# Side-chain replacements in a minibinder against Invasion associated locus B

The starting design was a 92-residue minibinder that met its target, Invasion associated locus B, with a long N-terminal loop and three helices. Every structure and outcome here came from computational prediction, not from experiment.

Target sequence: MPGAAMAQGVSKGMHGDWETRCDKPPGAQGEVCSMMQFVTAEDRDNVGLSVIVLKTADKKAKVMRVLAPLGVLLPSGLGLKIDQNEMGRAGFVRCLPDGCLAEVILDDELIKKLRDGKTATFVIFQTPEEGIGIPISLTGFGPGFDALP

Starting binder sequence: NPDEEFVADNDNNVGKKLSPRAEMLLWSRNHMNYGRWLARKYGIDVSEFLDILQERRELALSGVSDEEFERRKKEMKPELIRIYRKVERMLQ

Predicted complex (target, then binder):
């Protein structure tokens, strides 16, 4: 069963816990690929977080998109920890029917930390200052990222 | 515009180290903008919420020591949460 309900394209397999999916839309110069992970709260199947990593078609940017559950406190943003290290916050761009979208531009330093880390924890807020951490595995992030076109 | 959505500040500091005071200034600005949006959209009184957020900004800009800043930040947290929950109830 696919890891995320909104996944597009064809699965090209796994690098660790990261699924690679690719599509070639009509008129595209080549395949468009991303790698993704979908996690749910252990006790609640309807509470989940999708993480999608891609390189833009012009090759100028590497992007991580996170779809957080509806109901998050938007001005608090989306926090990120890698293992024990606080990495800061990203703003939410918009809320869609499936969740609220935040985007992170991945520079080389952040990519190295994701590659070398074991767990990324995304922190969402439903009230000011009281965050909920949602951990995801970084197993396979490096090889999966390197394989993206 | 009946479907206007709140648009959060576009600042992205993932992977960048902001000082605790700079972080608080950005955070407070975002929440004050949210409060003003709520008041505009729903006609509710957010003055108490804006006031405590302004107090947090004043603390961040103050000349107190970093230790005193962290102590006062911690002290304000329960009141901030209480005020926000009052705002939530107004939206019910």

The binder's loop ran along a target strand, making backbone hydrogen bonds to M87 and R89, while its V14 lay against a largely hydrophobic patch that included target M87, A90, V104 and L110. On helix 1, binder N30, H31 and Y34 gathered around target P75, and binder E23 and W27 met target R89. Helix 3 covered the target's T127 to E130 stretch, and R56 from helix 2 formed a salt bridge with target E129.

Each variant was made from, and compared with, the best design so far, called the template. Replacements always refer to the binder.

1. Y84M+R85T underperformed the starting design in silico. On helix 3, Y84 had rested against target L73, T127 and P128, and R85 had formed a salt bridge with target E130. The variant could not be placed reliably on the target. An aromatic ring and a positive charge were removed together, so the loss could not be assigned to either alone.

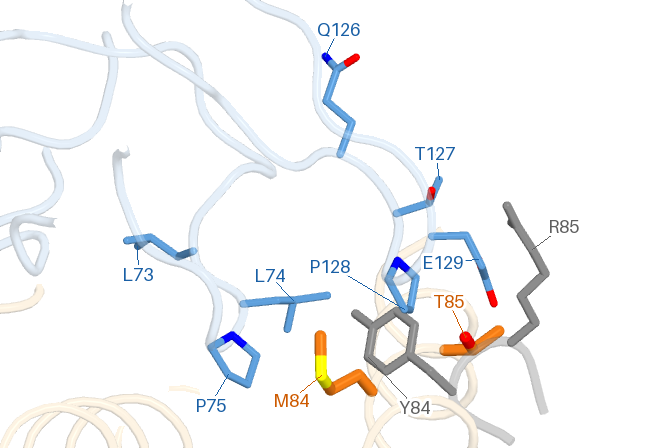
Y84M+R85T near target L73, P75, T127 and P128, with old side chains in gray, new ones in orange and target residues in blue. Only one of the repeated predictions is pictured each time, with dashes for its possible hydrogen bonds; the text goes by what most predictions agree on, which may be fewer bonds.

2. F6I left predicted affinity about where it was. The phenylalanine, in the binder's loop, had leaned on target P75, whereas isoleucine only grazed target L101 and E103. The binder shifted, and its N13 picked up a contact with target G88, which may have offset the loss. The template stayed the same.

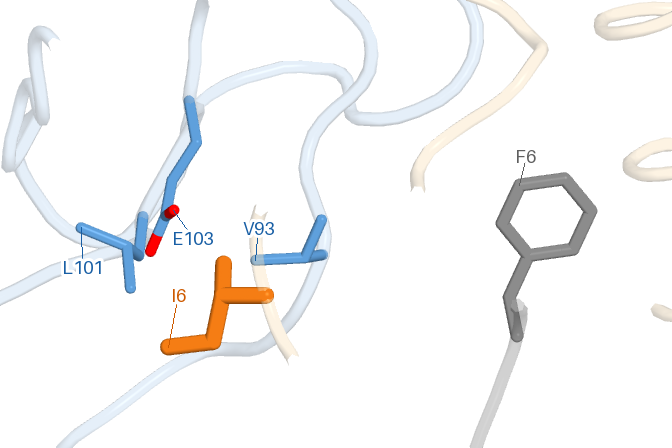
F6I beside target V93, L101 and E103, with the old binder laid onto the new pose.

3. R85Q was predicted to weaken binding. Glutamine is polar but uncharged, so it cannot reproduce arginine's salt bridge to target E130, and no dependable binding mode emerged. That charge pair probably helped to hold helix 3 in place in the starting design.

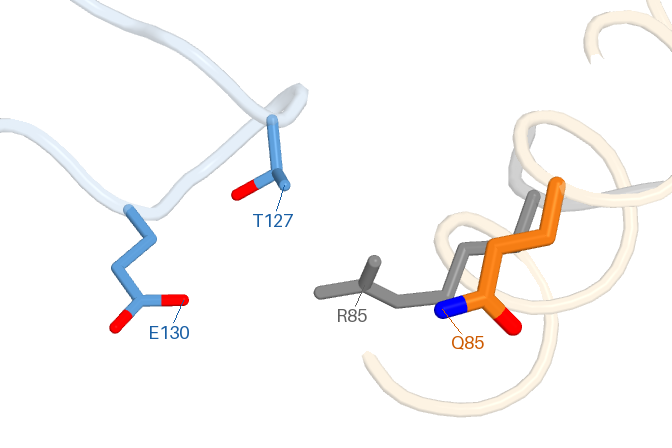
R85Q with target T127 and E130.

4. G15F brought a predicted gain and became the template. Glycine had offered only a backbone hydrogen bond to target M87, while phenylalanine reached target L78, L80, M87, R89, A90 and V104. Covering this mostly nonpolar patch with a ring was the likely benefit. The loop also changed its hydrogen bonds: binder N12 let go of target E103, binder N13 moved from target R89 to I105, and binder K16 paired with the R89 backbone instead.

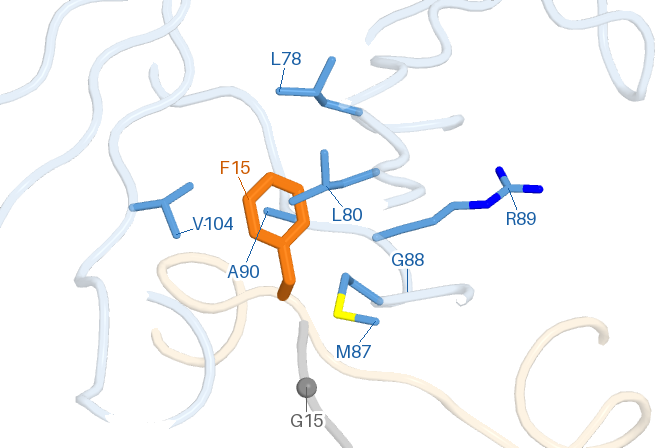
G15F among target L78, L80, M87, R89, A90 and V104, with the old binder laid onto the new pose.

5. With F15A+W27D, predicted affinity fell sharply, and the binder's position became uncertain. Alanine is too small to cover the patch that F15 had occupied. On helix 1, aspartate replaced a broad ring that had lain across target P75, S76, G77 and R89. Both replacements removed nonpolar surface, but their shares of the loss could not be separated.

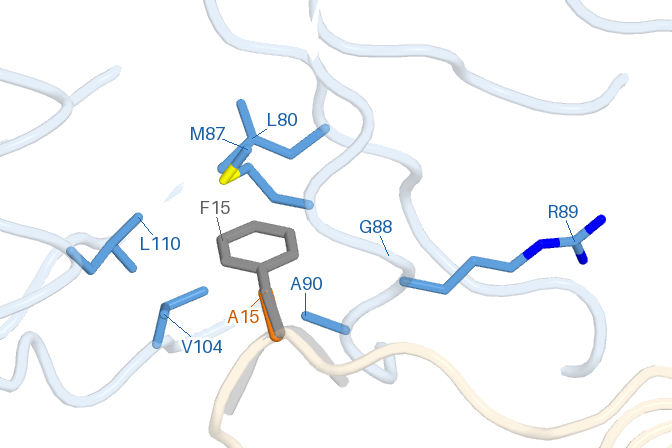
F15A among target L80, M87, A90, V104 and L110.

6. F6Y outperformed the template by a wide margin in silico and was carried forward with G15F. In the template, F6 had touched target L74 and P75, while tyrosine touched only L74. No hydrogen bond was seen for the new hydroxyl, so the local contacts did not explain the gain. The loop may have settled better overall: binder F15 now reached target L110, and a backbone bond from binder K17 to target M87 replaced the one from binder K16 to target R89.

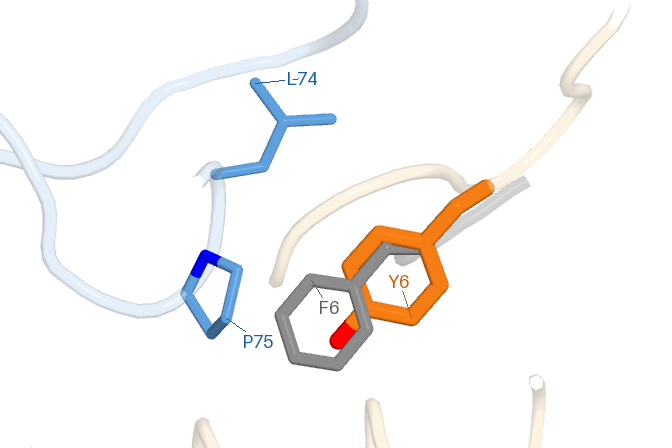
F6Y next to target L74 and P75.

7. I81A produced a large predicted loss. From helix 3, isoleucine had pressed against target T127 and E130, while alanine kept no lasting contact. The bulk of the branched side chain was probably needed to span the gap. The binder's loop also reverted to its previous backbone pairing, through K16 instead of K17.

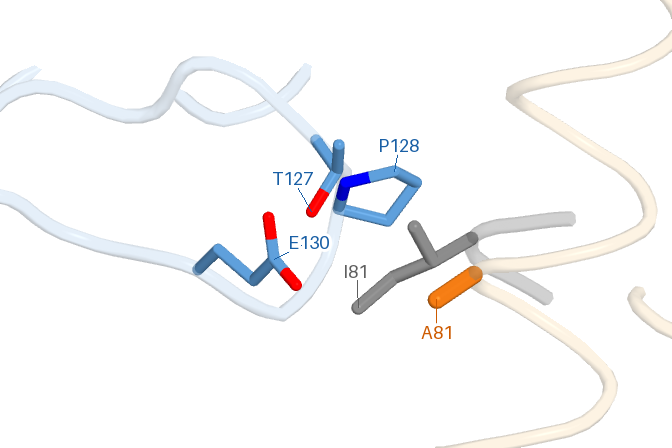
I81A facing target T127, P128 and E130.

8. The predicted effect of H31Y was strongly negative. Histidine on helix 1 had nestled among target L73, P75, S76 and P128 and formed a hydrogen bond with S76. Tyrosine kept those neighbors but lost the bond, suggesting that its larger ring could not put a polar atom in the same place. The binder also lost the contact from its F15 to target L110, and its loop again paired through K16 instead of K17.

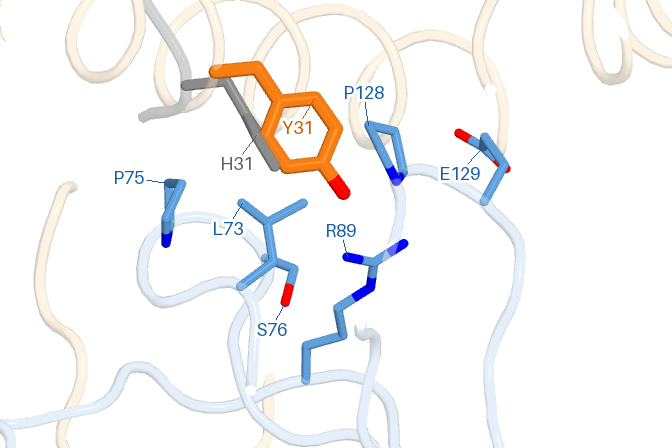
H31Y amid target L73, P75, S76 and P128.

9. Y34L was predicted to weaken binding greatly. Y34, about one helical turn beyond binder H31, had covered target L73 and P75, and with leucine there the complex could not be modelled with confidence. Aromatic rings often stack well against proline, so this site may need a flat face as well as hydrophobicity.

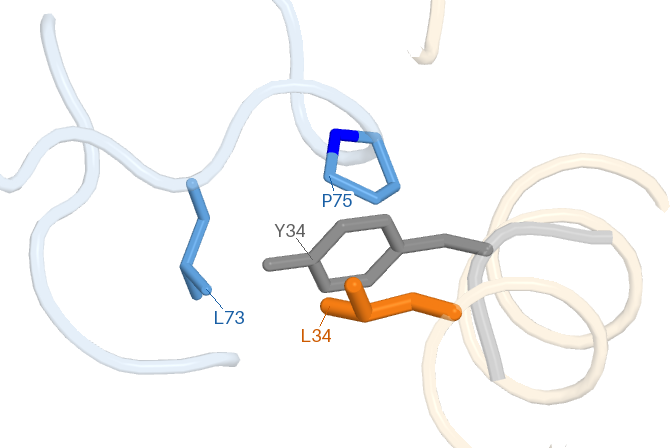
Y34L beside target L73 and P75.

10. Predicted affinity fell with K17R, although the positive charge was conserved. The lysine in the binder's loop had lain against target E86 and shared a backbone hydrogen bond with target M87. Arginine only brushed target E86, M87 and G88, perhaps because its bulkier tip sat less easily along the strand.

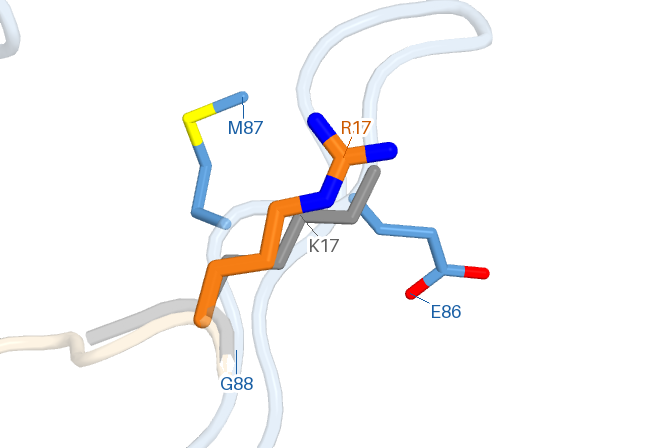
K17R alongside target E86, M87 and G88.

11. N13F underperformed in silico. Both residues made the same backbone hydrogen bond to target I105, and the ring found no packing partner on the target. The cost may have been indirect, since binder F15 lost touch with target L110 and the loop's backbone pairing switched from binder K17 to K16.

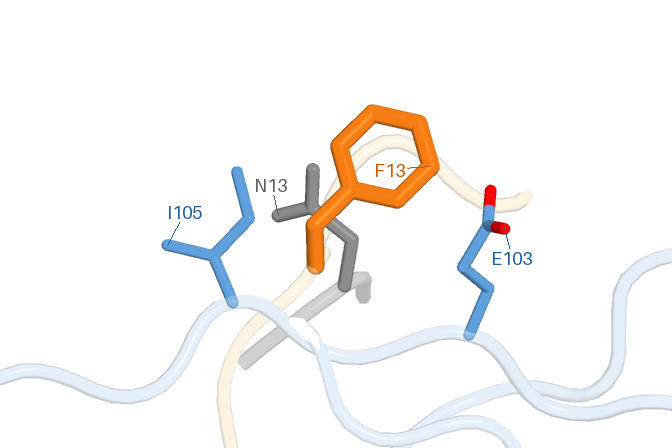
N13F near target E103 and I105.

12. F15Y led to a steep predicted loss. Phenylalanine had been surrounded by target L78, L80, M87, R89, A90, V104 and L110, and the tyrosine variant had no trustworthy placement. Burying a hydroxyl is costly unless it finds a hydrogen-bond partner, which this version of the loop may not have allowed.

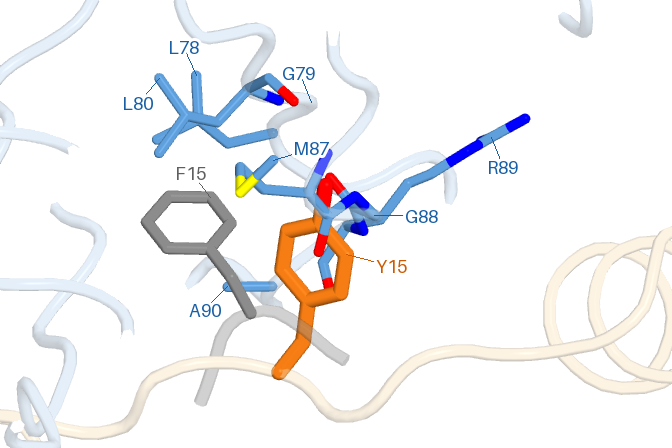
F15Y near target L78, L80, M87, R89 and A90, with the variant laid onto the earlier design's pose.

13. A8P+F15Y was predicted to strengthen binding, and both replacements entered the template. A8 had made a backbone hydrogen bond to target V93, whereas proline fitted against target L74, F92 and V93. Y15 occupied the hydrophobic patch and hydrogen-bonded to the backbone of target L78, although the bond from binder K17 to target M87 was lost. Only A8P separated this variant from the previous one, so the rigid proline may have shaped the loop in a way that let tyrosine satisfy its hydroxyl. Whether proline would have helped without Y15 was not tested.

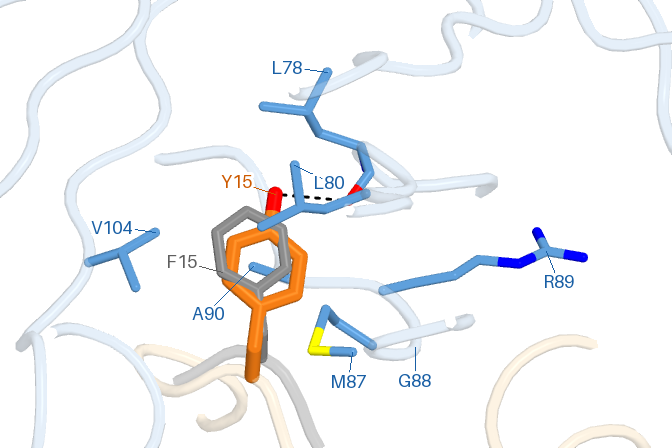
F15Y among target L78, L80, M87, R89, A90 and V104.

14. W27L made little difference in silico and was not kept. Tryptophan had spanned target P75, S76, G77 and R89, of which leucine retained S76 and R89. New contacts elsewhere may have compensated: binder N30 hydrogen-bonded to the backbone of target P75, and binder L80 and I81 reached target E129.

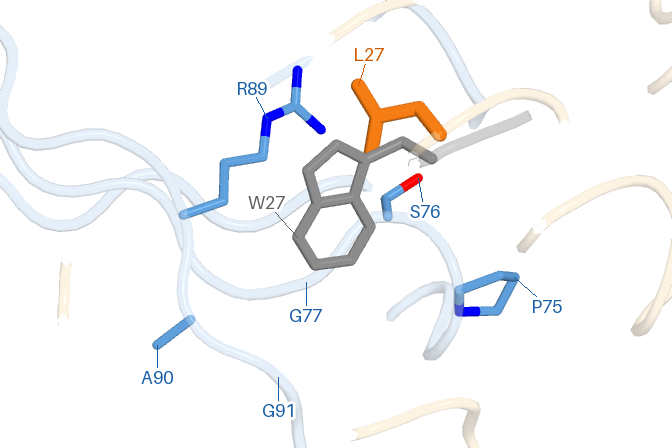
W27L with target P75, S76, G77 and R89.

15. Y84Q sent predicted affinity down sharply. Glutamine touched target L73, T127 and P128 just as tyrosine had, so a change of partners did not account for the result. A flexible polar chain probably covers leucine and proline less well than an aromatic ring does.

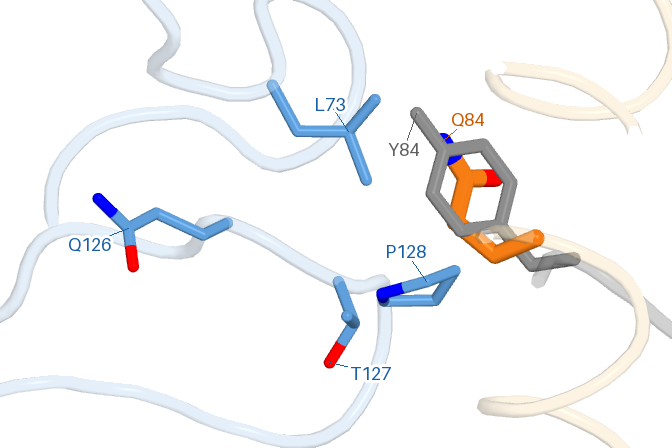
Y84Q against target L73, Q126, T127 and P128.

16. H31F fell far short of the template in silico. Like tyrosine before it, phenylalanine stayed in contact with target L73, P75, S76 and P128 but made no hydrogen bond to S76. A new bond from binder N12 to the backbone of target R89 and extra helix 3 contacts with target E129 did not make up the difference. Both aromatic replacements pointed to a need for histidine's compact, polar ring.

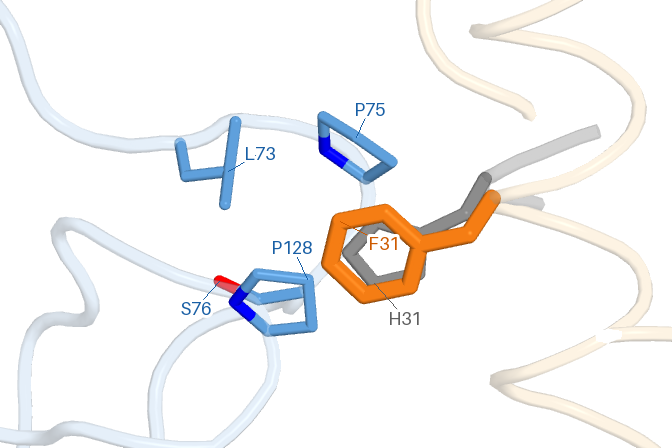
H31F amid target L73, P75, S76 and P128.

17. The predicted effect of E88H was roughly neutral, and the template was retained. Glutamate on helix 3 had only skimmed target Q126, and histidine found no consistent partner, as might be expected at the rim of an interface. Elsewhere, binder W27 gained a contact with target A90, while binder H31 lost one with target L73.

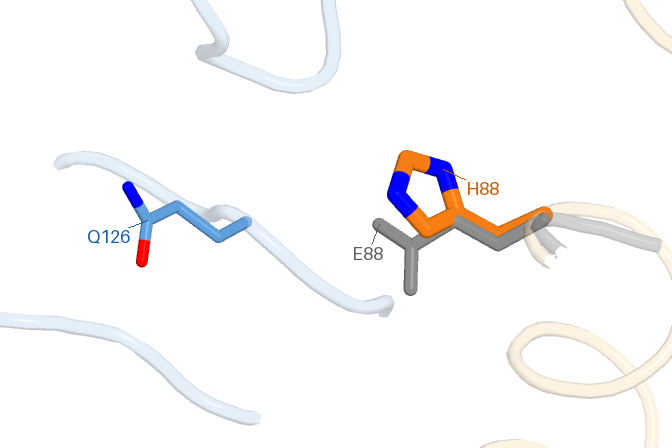
E88H near target Q126.

18. Y15V+R85T gave a large predicted loss. Valine still touched target M87, G88, V104 and L110, but it gave up L80, R89 and A90 along with the hydrogen bond to L78. Binder R85, which in this template rested on target T127, became a threonine with no stable contact. An underfilled hydrophobic patch was a plausible cause, though neither replacement was tested alone.

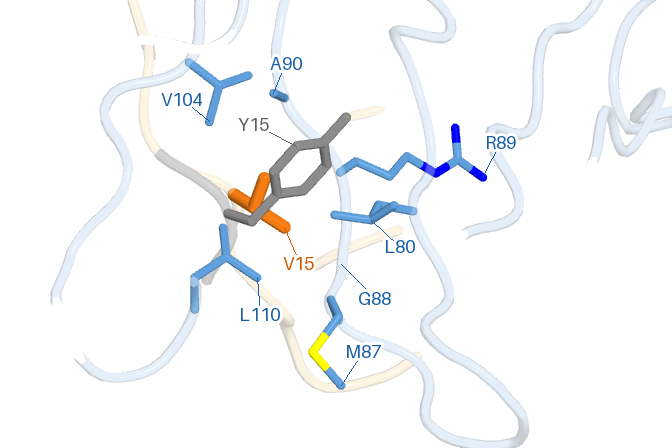
Y15V among target L80, M87, G88, A90, V104 and L110.

The best design overall was variant 13, which carried F6Y+A8P+G15Y relative to the start. It far outperformed the starting design in silico, and its interface was predicted with confidence. All of its replacements lay in the N-terminal loop.

Final binder sequence: NPDEEYVPDNDNNVYKKLSPRAEMLLWSRNHMNYGRWLARKYGIDVSEFLDILQERRELALSGVSDEEFERRKKEMKPELIRIYRKVERMLQ

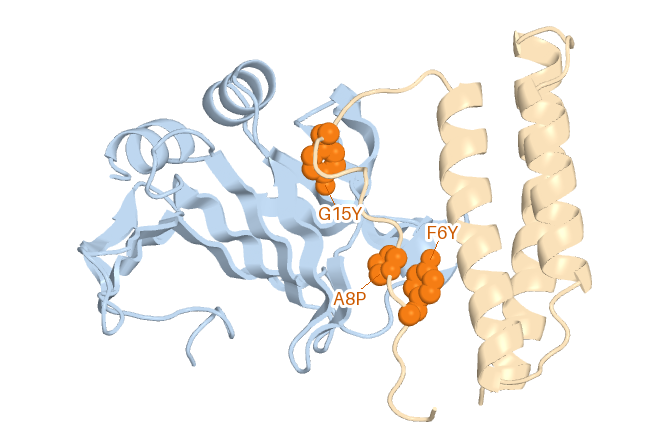
The whole final complex, with the target in pale blue, the binder in pale orange and the side chains that differ from the start as orange spheres.

Against this target, the predictions favored a binder loop that pairs with the target's backbone and sets a large aromatic side chain, at position 15, into the patch around target L80, M87, A90 and V104. Phenylalanine served there, while tyrosine helped only together with proline at binder position 8, next to target L74, F92 and V93. At binder position 6, tyrosine was preferred to phenylalanine, for reasons the contacts left unclear.

On the helices, the predictions favored keeping binder H31 with its hydrogen bond to target S76, the aromatic Y34 and Y84 over target L73, P75 and P128, and the bulky, nonpolar I81 beside target E130. Binder R85 also appeared worth keeping, as every variant without it lost ground. The salt bridges from binder E23 and R56 to target R89 and E129 were present in both the starting and final designs, but neither position was varied. Leucine at binder position 27 and histidine at 88 were tolerated without benefit. The predictions argued against shrinking the side chains at binder positions 15, 34, 81 and 84, enlarging the ring at 31, placing phenylalanine at 13 or arginine at 17, and, by inference, burying a hydroxyl where it has no partner.